The target was a fibronectin type-III domain-containing protein from Blautia, or possibly one domain of it. Its site consisted mainly of β-strands and adjoining loops, with a mixture of nonpolar and charged side chains.

Target sequence: MQFFADLWHDGPQAGVKYYYYVVACKNGTTYNWKPSDNKYDDDEYDVITSGCSTAATASVSNTTIGKTKITSGKSSKGKVNLKWQKVNGAAGYVVYRSTKKGSRYTKIAEITKGSTVKYTDKTAKKGKKNYYKVRAVKANEAGVDVFSAYSAAKAVKVK

The binder was a 124-residue nanobody with this starting sequence: QVKLEESGGGLVQAGGSLRLSCAASERIFDIRAMAWFRQAPGAEREFVAVIGWISGATYYADSVKGRFTISRDNAKVTVYLQMNNLKREDTAVYFCAVSNTPRDPRYSEFYDYWGQGTQVTVSS

Predicted starting complex, target first:
Amino acid sequence: MQFFADLWHDGPQAGVKYYYYVVACKNGTTYNWKPSDNKYDDDEYDVITSGCSTAATASVSNTTIGKTKITSGKSSKGKVNLKWQKVNGAAGYVVYRSTKKGSRYTKIAEITKGSTVKYTDKTAKKGKKNYYKVRAVKANEAGVDVFSAYSAAKAVKVK
Amino acid sequence: QVKLEESGGGLVQAGGSLRLSCAASERIFDIRAMAWFRQAPGAEREFVAVIGWISGATYYADSVKGRFTISRDNAKVTVYLQMNNLKREDTAVYFCAVSNTPRDPRYSEFYDYWGQGTQVTVSS
């Protein structure tokens, strides 16, 4: 019950295997579910009952992408030059920054090529440690972006 | 507050073309996808096309495959819909939408932000 409620409310989640079966369960009454209005059809009562069907197997493709790590963070003249490890299969990356290691990261760049693994931050907070994270991105088969876990934070004191 | 503004709608003859645009306000955290939906009078809102924001990957409803092309410009935070060989059944209000979660893009319930819509009318 809870599994079906989560699926109905949130829809299929990437990287999760789902099992589907048709249920025609009753207590002396047969109900017909209509997909178009998402409810049982009250107009078709039938005293014949069937047991729940054997579950048919279907799955949403398991799409995941590995996290990267920032390999270099160097500052000069108020700027920070970042480099990170290329992730196989990535279509791109998103770069984040905070002045707090554990919180309040904001997006500072969207990189739309998986082969581009560097970025110059021209908006860093001078005289402070700036913390950077990167996520790798690829599409699933339905055209929705799937993000990796965040990289470990890279601290850079901005000069 | 995210705002989405569609433009480019209008009246066009069957067989003609239109190009829709939808610009989003900046500062949308982690866009996963932008999409177009449409709604004809008296009908439910239906999926048209989606594009993965970083990846550029696309997916189309069967009724528009080969005729419509979705594209995006990340710097302008703008999505486009090129509509070719328009048919009377394409007449609808077209809405752009943004998702920032990795859920099934075909269902309108899974989109977080919506535009006000732009009318497309295809005449004979």
């Amino acid at each position: 019950m809870q599994f079906f409620a989560d699926l109905w409310h949130d829809g299929p989640q990437a990287g999760v295997k789902y099992y589907y079966y048709v249920v025609a369960c009753k207590n002396g009454t047969t109900y017909n579910w209509k997909p178009s209005d998402n409810k049982y059809d009250d107009d078709e009562y039938d005293v014949i009952t069937s047991g729940c069907s054997t579950a048919a197997t279907a799955s949403v493709s398991n799409t995941t992408i590995g996290k990267t790590k920032i390999t270099s963070g160097k500052s000069s003249k108020g700027k920070v030059n970042l480099k990170w490890q290329k992730v196989n299969g990535a279509a791109g990356y998103v770069v984040y920054r905070s002045t707090k290691k554990g919180s309040r990261y904001t997006k500072i760049a969207e990189i739309t090529k998986g082969s581009t693994v560097k970025y110059t931050d021209k908006t860093a907070k001078k005289g402070k440690k700036n913390y950077y994270k990167v996520r790798a991105v690829k599409a699933n088969e339905a055209g929705v972006d799937v993000f990796s876990a965040y990289s470990a934070a890279k601290a850079v004191k901005v000069k | 507050q995210v705002k989405l503004e569609e433009s480019g709608g209008g009246l066009v003859q069957a067989g003609g073309s239109l190009r829709l645009s939808c610009a989003a306000s900046e500062r949308i955290f982690d866009i996963r996808a932008m999409a177009w939906f449409r709604q004809a009078p008296g009908a439910e809102r239906e999926f048209v096309a989606v594009i993965g924001w970083i990846s550029g990957a696309t997916y189309y409803a069967d009724s528009v495959k080969g005729r419509f092309t979705i594209s995006r410009d990340n710097a302008k935070v703008t999505v486009y819909l090129q509509m070719n060989n328009l048919k009377r059944e394409d007449t609808a209000v077209y809405f752009c939408a943004v998702s920032n979660t990795p859920r099934d893009p075909r269902y309108s319930e899974f989109y977080d932000y919506w535009g006000q819509g732009t009318q497309v009318t295809v005449s004979s």

Numbering is sequential along each chain rather than by an antibody scheme. All structures and binding outcomes were computed, not measured. Each mutant was made from, and compared with, the best binder so far, called the parent sequence.

Of the binder's three recognition loops, CDR1 initially lay against target Tyr96, Lys107 and Phe147. CDR2 gathered around target Glu110 and Asp145, and CDR3 touched target Ala142 and Val144.

Arg32Lys/Ala57Gly was evaluated first, and the prediction was neutral. In CDR1, lysine kept arginine's packing on target Phe147 and no longer sat close to the like-charged target Arg135, but lost a backbone hydrogen bond to target Asp145. Position 57 in CDR2 stayed peripheral. The pose shifted and binder Asp30 lost its contacts, perhaps offsetting any relief from repulsion. The parent sequence was kept.

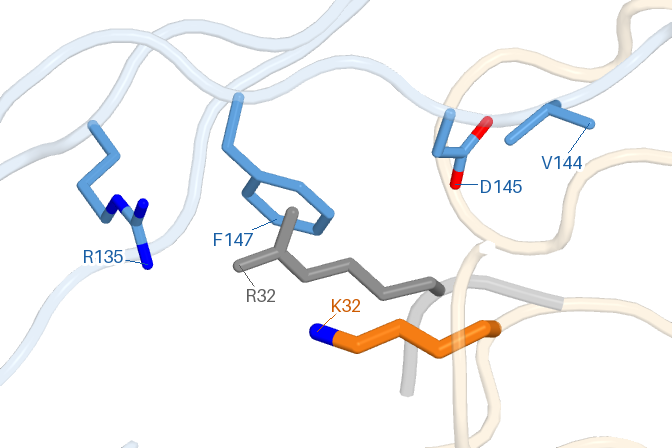
Arg32Lys is shown near target Arg135, Asp145 and Phe147, with the old side chain gray, the new one orange and target residues blue. In every panel, a dashed line is a polar contact in that particular model; the discussion ignores those that don't recur across predictions.

Introducing Ile54Arg/Arg103Glu gave far looser predicted binding. Ile54 in CDR2 had packed against target Gly92, Val94, Glu110 and Val137, whereas Arg103 in CDR3 only grazed the target. A long, charged side chain probably suited that largely nonpolar patch poorly, although the mutant gave no reliable structure and neither swap was tested alone.

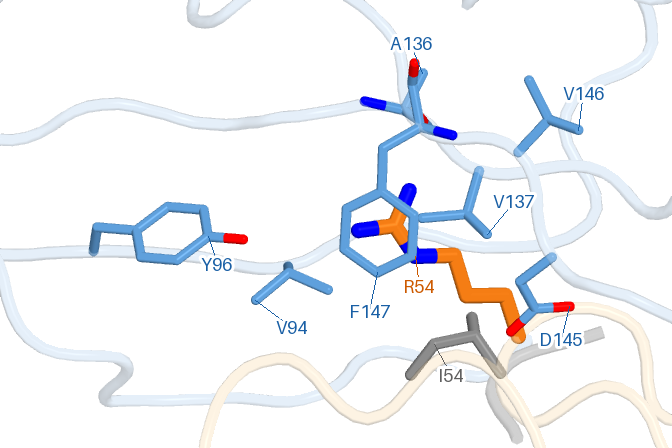
Ile54Arg is overlaid on the parent pose near target Val94, Val137 and Asp145.

Asp30Tyr/Ile54Asp was predicted to fall far below the parent sequence. Asp30 in CDR1 had formed a hydrogen bond to target Tyr96 and a salt bridge to target Arg135. The mutant could not be placed confidently, but burying a carboxylate at position 54 would be expected to carry a high cost in lost hydration.

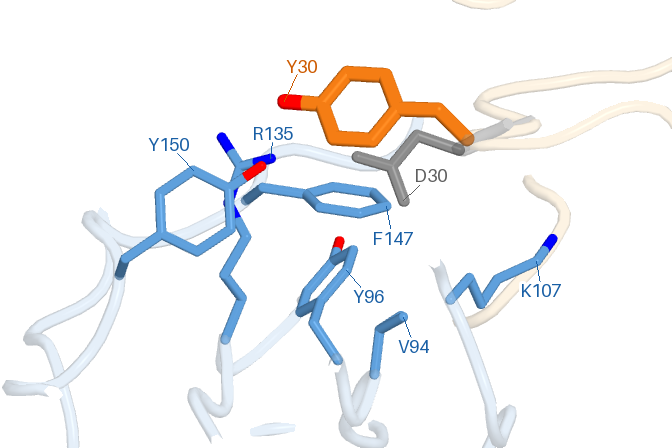
Asp30Tyr is overlaid on the parent pose near target Tyr96 and Arg135.

With Ile54Pro/Ser55Tyr introduced, predicted affinity fell sharply. Both CDR2 residues had hydrogen-bonded to target Asp145 through their backbones, and Ser55 also through its hydroxyl. Proline lacks a backbone NH and tyrosine is much bulkier than serine, so either might have disrupted this network. No dependable pose emerged.

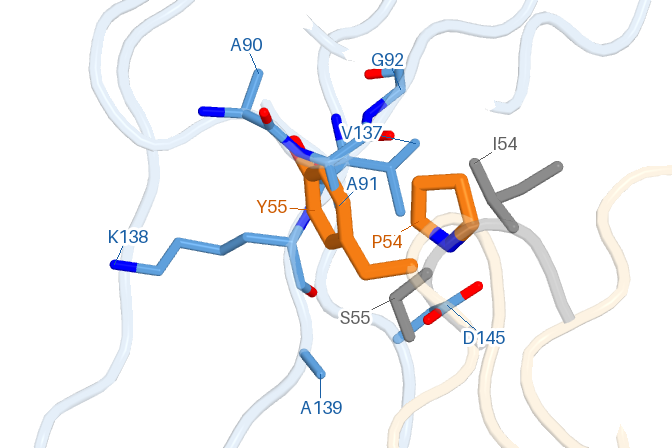
Ile54Pro/Ser55Tyr is overlaid on the parent pose near target Val137, Ala139 and Asp145.

As for Ile31Lys/Ile54Pro, the mutant was predicted to bind far worse. Its placement was uncertain, but Ile31 in CDR1 had only brushed target Asp145 and Phe147, making the recurring proline the likelier cause.

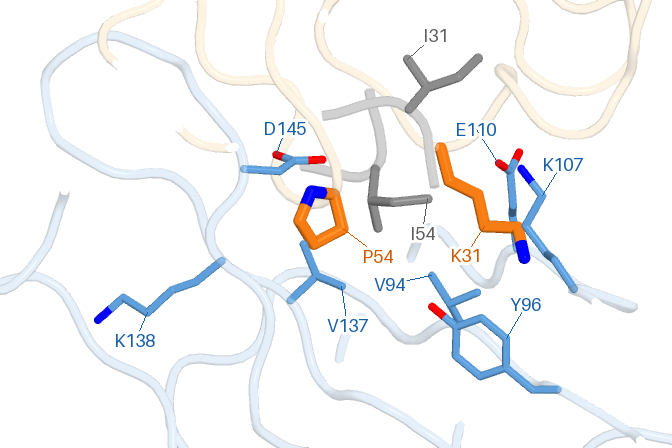
Ile31Lys/Ile54Pro is overlaid on the parent pose near target Val94, Lys107 and Asp145.

Arg32Asn/Tyr59Ile was evaluated next, and the prediction was favorable. Binder Asn32 hydrogen-bonded to the backbone of target Asp145 without bringing a positive charge near target Arg135. In CDR2, Ile59 gave up most of tyrosine's packing on target Ala142, while elsewhere binder Asn74 gained a hydrogen bond to target Glu110. A neutral, polar residue at 32 plausibly helped, though its effect was not isolated. This mutant became the parent sequence.

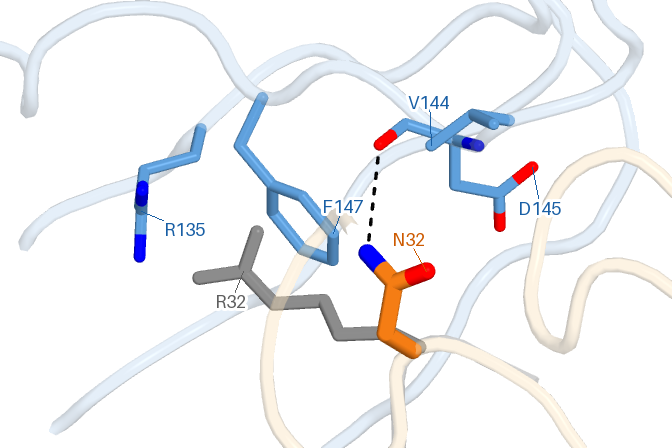
Arg32Asn is shown with target Arg135, Asp145 and Phe147.

Introducing Ile54Lys/Ile59Ser led to much looser modelled binding. No trustworthy pose was obtained. Since binder Ile59 had made little contact, the loss of isoleucine from the target's Val94 and Val137 patch was again the simpler explanation.

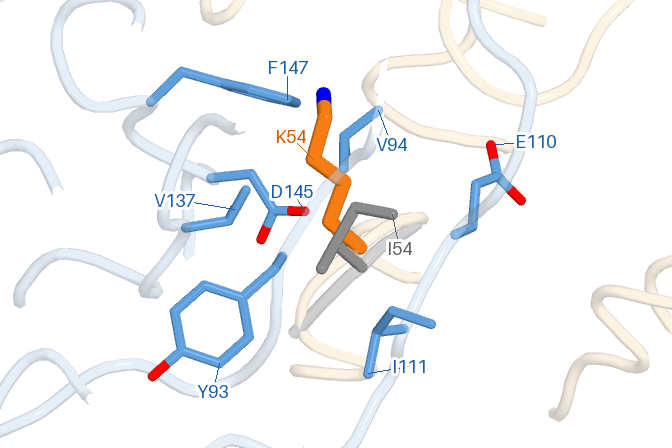
Ile54Lys is overlaid on the parent pose near target Val94, Glu110 and Val137.

Gly52Pro/Ile59Phe underperformed the parent sequence in the prediction. In CDR2, Pro52 gained packing on target Gly143, where glycine had only skimmed target Asp145, but Phe59 found no stable partner. Binder Asp30 lost its hold on target Tyr96 and Arg135, suggesting that the CDR2 changes had a cost in CDR1.

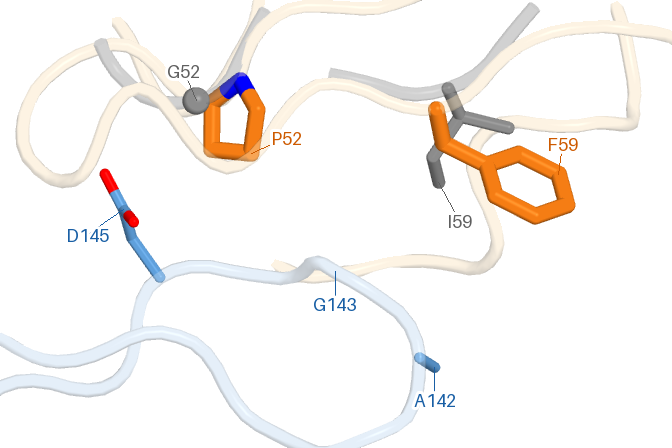
Gly52Pro/Ile59Phe is shown with target Ala142, Gly143 and Asp145.

With Asp30Glu/Ser55Arg, computed affinity dropped steeply. Glutamate preserved the charge at 30 but lengthened the side chain, while arginine replaced a small serine fitted against target Ala139 and Asp145. Crowding at 55 was plausible, but there was no reliable structure to confirm it.

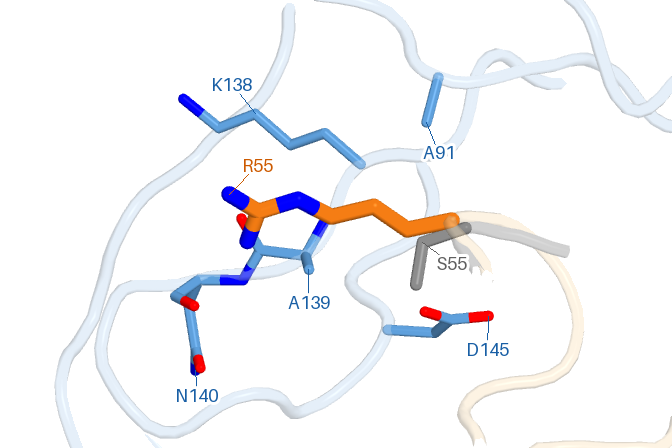
Ser55Arg is overlaid on the parent pose near target Ala139 and Asp145.

As for Phe29Tyr/Phe110Lys, the binder ended up with worse predicted binding. Position 29 in CDR1 lost its backbone hydrogen bond to target Lys107, and neighboring Asp30 lost its contacts too. In CDR3, Lys110 reached target Asp10, whereas phenylalanine had lacked a steady partner, but this apparently did not compensate.

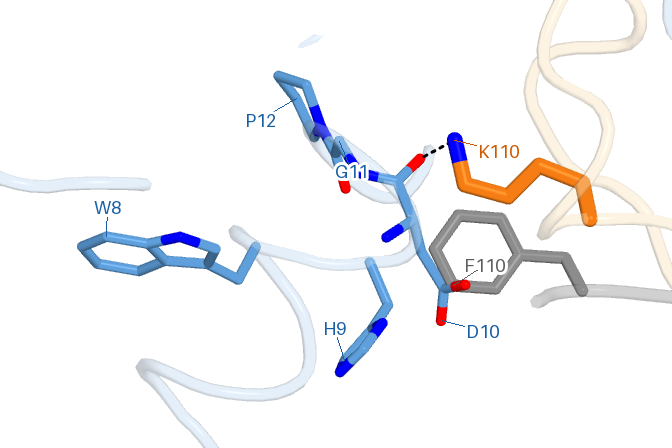
Phe110Lys is shown with target Trp8 and Asp10.

Asp30Tyr/Asp112Ala received a favorable prediction. The pose shifted, and position 30 left target Tyr96 and Arg135 to pack its new ring on target Pro35 and Tyr45. Binder Arg27 and Ile28 gained hydrogen bonds to target Lys107. In CDR3, Ala112 lightly touched target Trp33 and Lys34, where aspartate had made no lasting contact. Both swaps were carried forward. That Tyr30 was accepted here suggested that Ile54Asp had been the main liability in their earlier pairing.

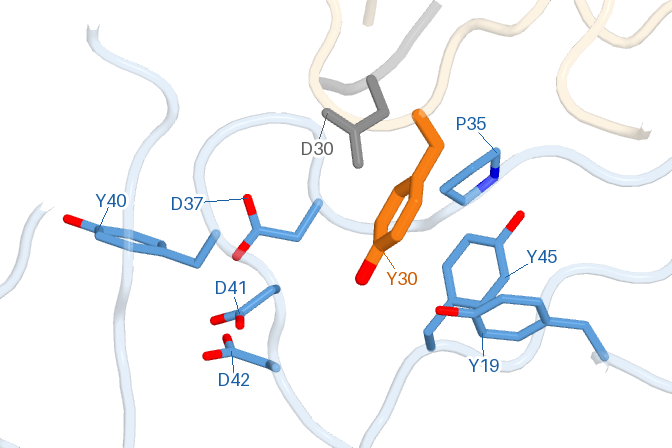
Asp30Tyr is shown near target Pro35 and Tyr45, with the old binder overlaid on the new pose.

Introducing Trp53Gly/Pro102Arg loosened predicted binding greatly. Trp53 in CDR2 had hydrogen-bonded to target Glu110 and Asp145, and the backbone of Pro102 in CDR3 to target Asn140. Both swaps could have made their loops more flexible, and the mutant had no well-defined pose.

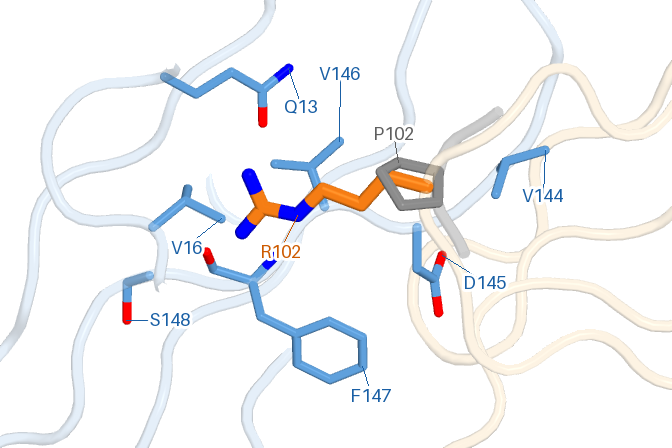
Pro102Arg is overlaid on the parent pose near target Val144, Asp145 and Val146.

Arg27Ser/Asp104Glu was computed to underperform the parent sequence. Arg27 in CDR1 had packed on target Lys107 and bonded to its backbone, which serine was probably too short to do. In CDR3, Glu104 lost aspartate's packing on target Ala58. The pose shifted, and backbone hydrogen bonds to target Asp145 and Asn140 also disappeared.

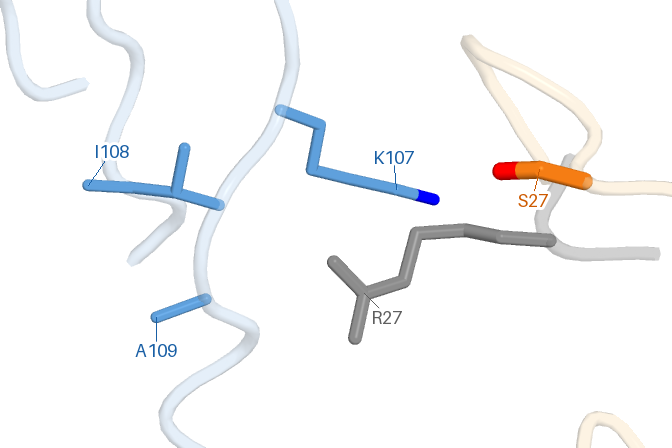
Arg27Ser is shown with target Lys107, Ile108 and Ala109.

With Ile31Leu/Gly52Trp introduced, expected affinity fell a long way. Binder Ile31 had been marginal, but Gly52 had shared a backbone hydrogen bond with target Gly143. So close an approach may have left no room for tryptophan, although the mutant's pose was too uncertain to tell.

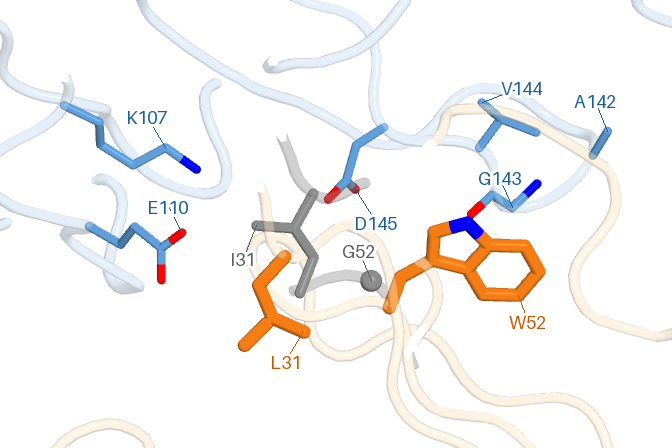
Ile31Leu/Gly52Trp is shown with target Lys107, Gly143 and Asp145.

As for Arg106Asn/Tyr107Trp, predicted binding was far worse. In CDR3, Tyr107 had packed on target Thr57 and hydrogen-bonded to its side chain and backbone, while Arg106 made only glancing contact. Neither replacement engaged the target, and the pose shifted. Tryptophan, though aromatic, is larger and lacks tyrosine's hydroxyl, which may explain the loss.

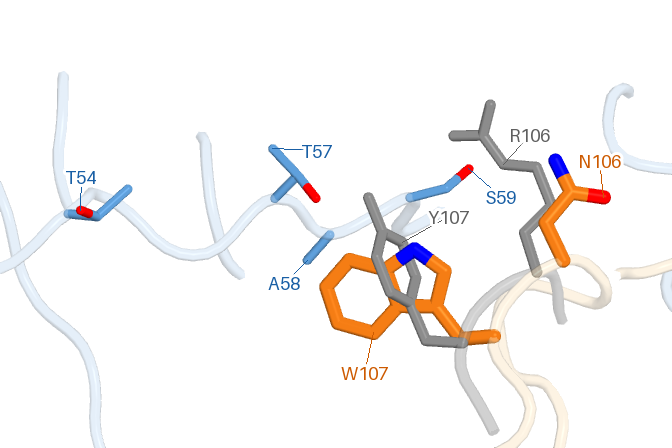
Arg106Asn/Tyr107Trp is shown with target Thr57, Ala58 and Ser59.

Arg27Leu/Ile59Tyr was evaluated, and the computed effect was favorable. Leu27 kept the packing on target Lys107, without arginine's like charge or its hydrogen bond. The backbones of binder Leu27 and Phe29 now bonded to target Asn38, and CDR3 gained packing on target Trp33 and Ala55. The restored Tyr59 packed on target Ala142, as isoleucine had in the parent sequence. Either swap may have contributed, and both were retained.

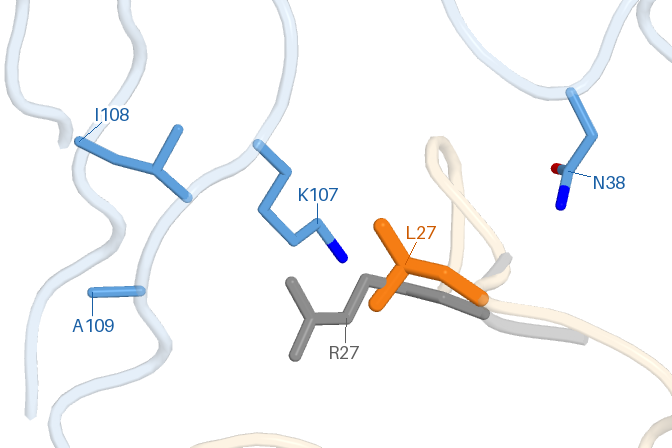
Arg27Leu is shown with target Asn38 and Lys107.

Introducing Trp53Gly/Asp104Asn gave far weaker predicted binding. No credible pose was found. Binder Asp104 had scarcely touched target Ser59, so this second loss involving Trp53Gly pointed toward the tryptophan and its hydrogen bond to target Glu110.

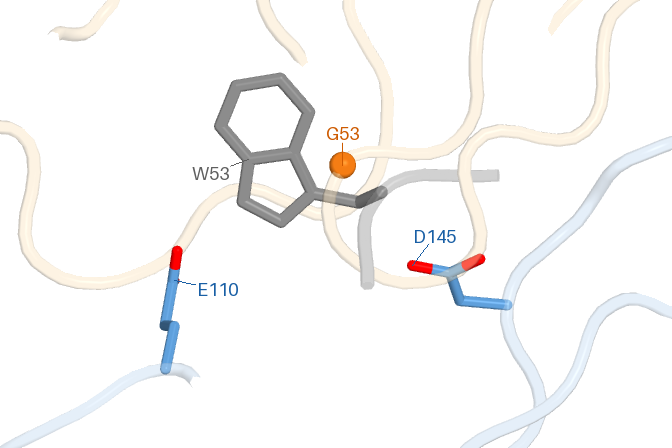
Trp53Gly is shown with target Glu110 and Asp145.

Ile28Leu/Tyr30Gly fell below the parent sequence in predicted binding. Position 28 still made a backbone hydrogen bond to target Lys107, but glycine could not replace tyrosine's packing on target Pro35 and Asp41. The pose shifted and contacts with target Asn38 were lost, suggesting that the ring had helped hold CDR1 against that target loop.

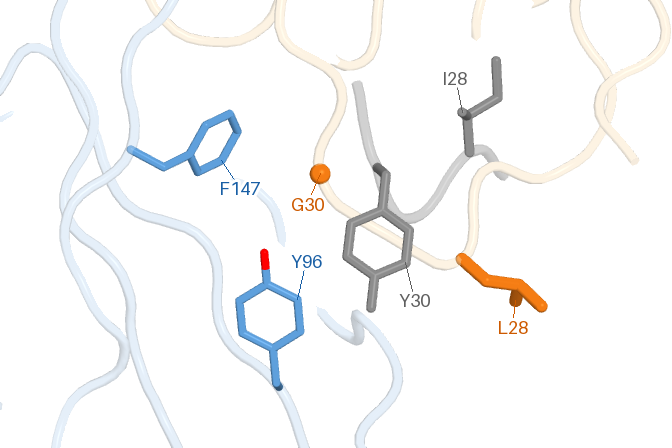
Ile28Leu/Tyr30Gly is shown near target Tyr96 and Phe147, with the old binder overlaid on the new pose.

The best design overall carried Arg27Leu/Asp30Tyr/Arg32Asn/Asp112Ala, with position 59 returned to tyrosine. It was predicted to bind far better than the starting nanobody, through a confidently modelled interface.

Final sequence: QVKLEESGGGLVQAGGSLRLSCAASELIFYINAMAWFRQAPGAEREFVAVIGWISGATYYADSVKGRFTISRDNAKVTVYLQMNNLKREDTAVYFCAVSNTPRDPRYSEFYAYWGQGTQVTVSS

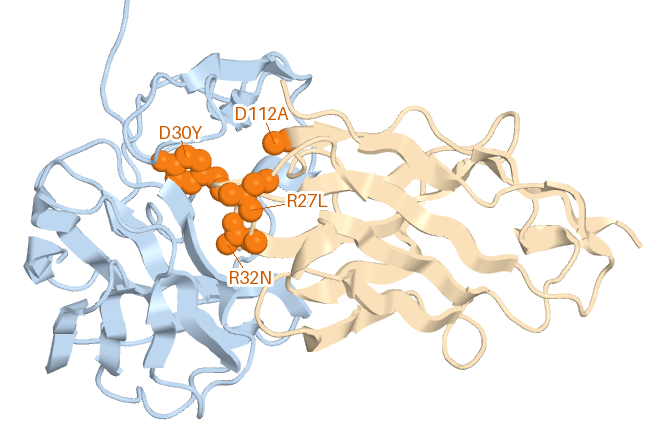
The final complex is shown with the target pale blue, the binder pale orange and side chains that differ from the start as orange spheres.

Taken together, the predictions favored an intact CDR2 core: glycine at 52 beside target Gly143, tryptophan at 53 bonding to target Glu110, nonpolar isoleucine at 54 on target Val94 and Val137, and a small hydroxyl side chain at 55 for target Asp145. In CDR1 they favored leucine at 27 and phenylalanine at 29 against target Lys107, tyrosine at 30 against target Pro35, and neutral asparagine at 32 for the target's Asp145 backbone. In CDR3 they supported keeping Tyr107 beside target Ala55 and Ala58.

Because swaps came in pairs, these preferences remain inferences. The predictions argued most strongly against charge or proline at binder position 54, glycine at 53, and bulky side chains at 52 or 55.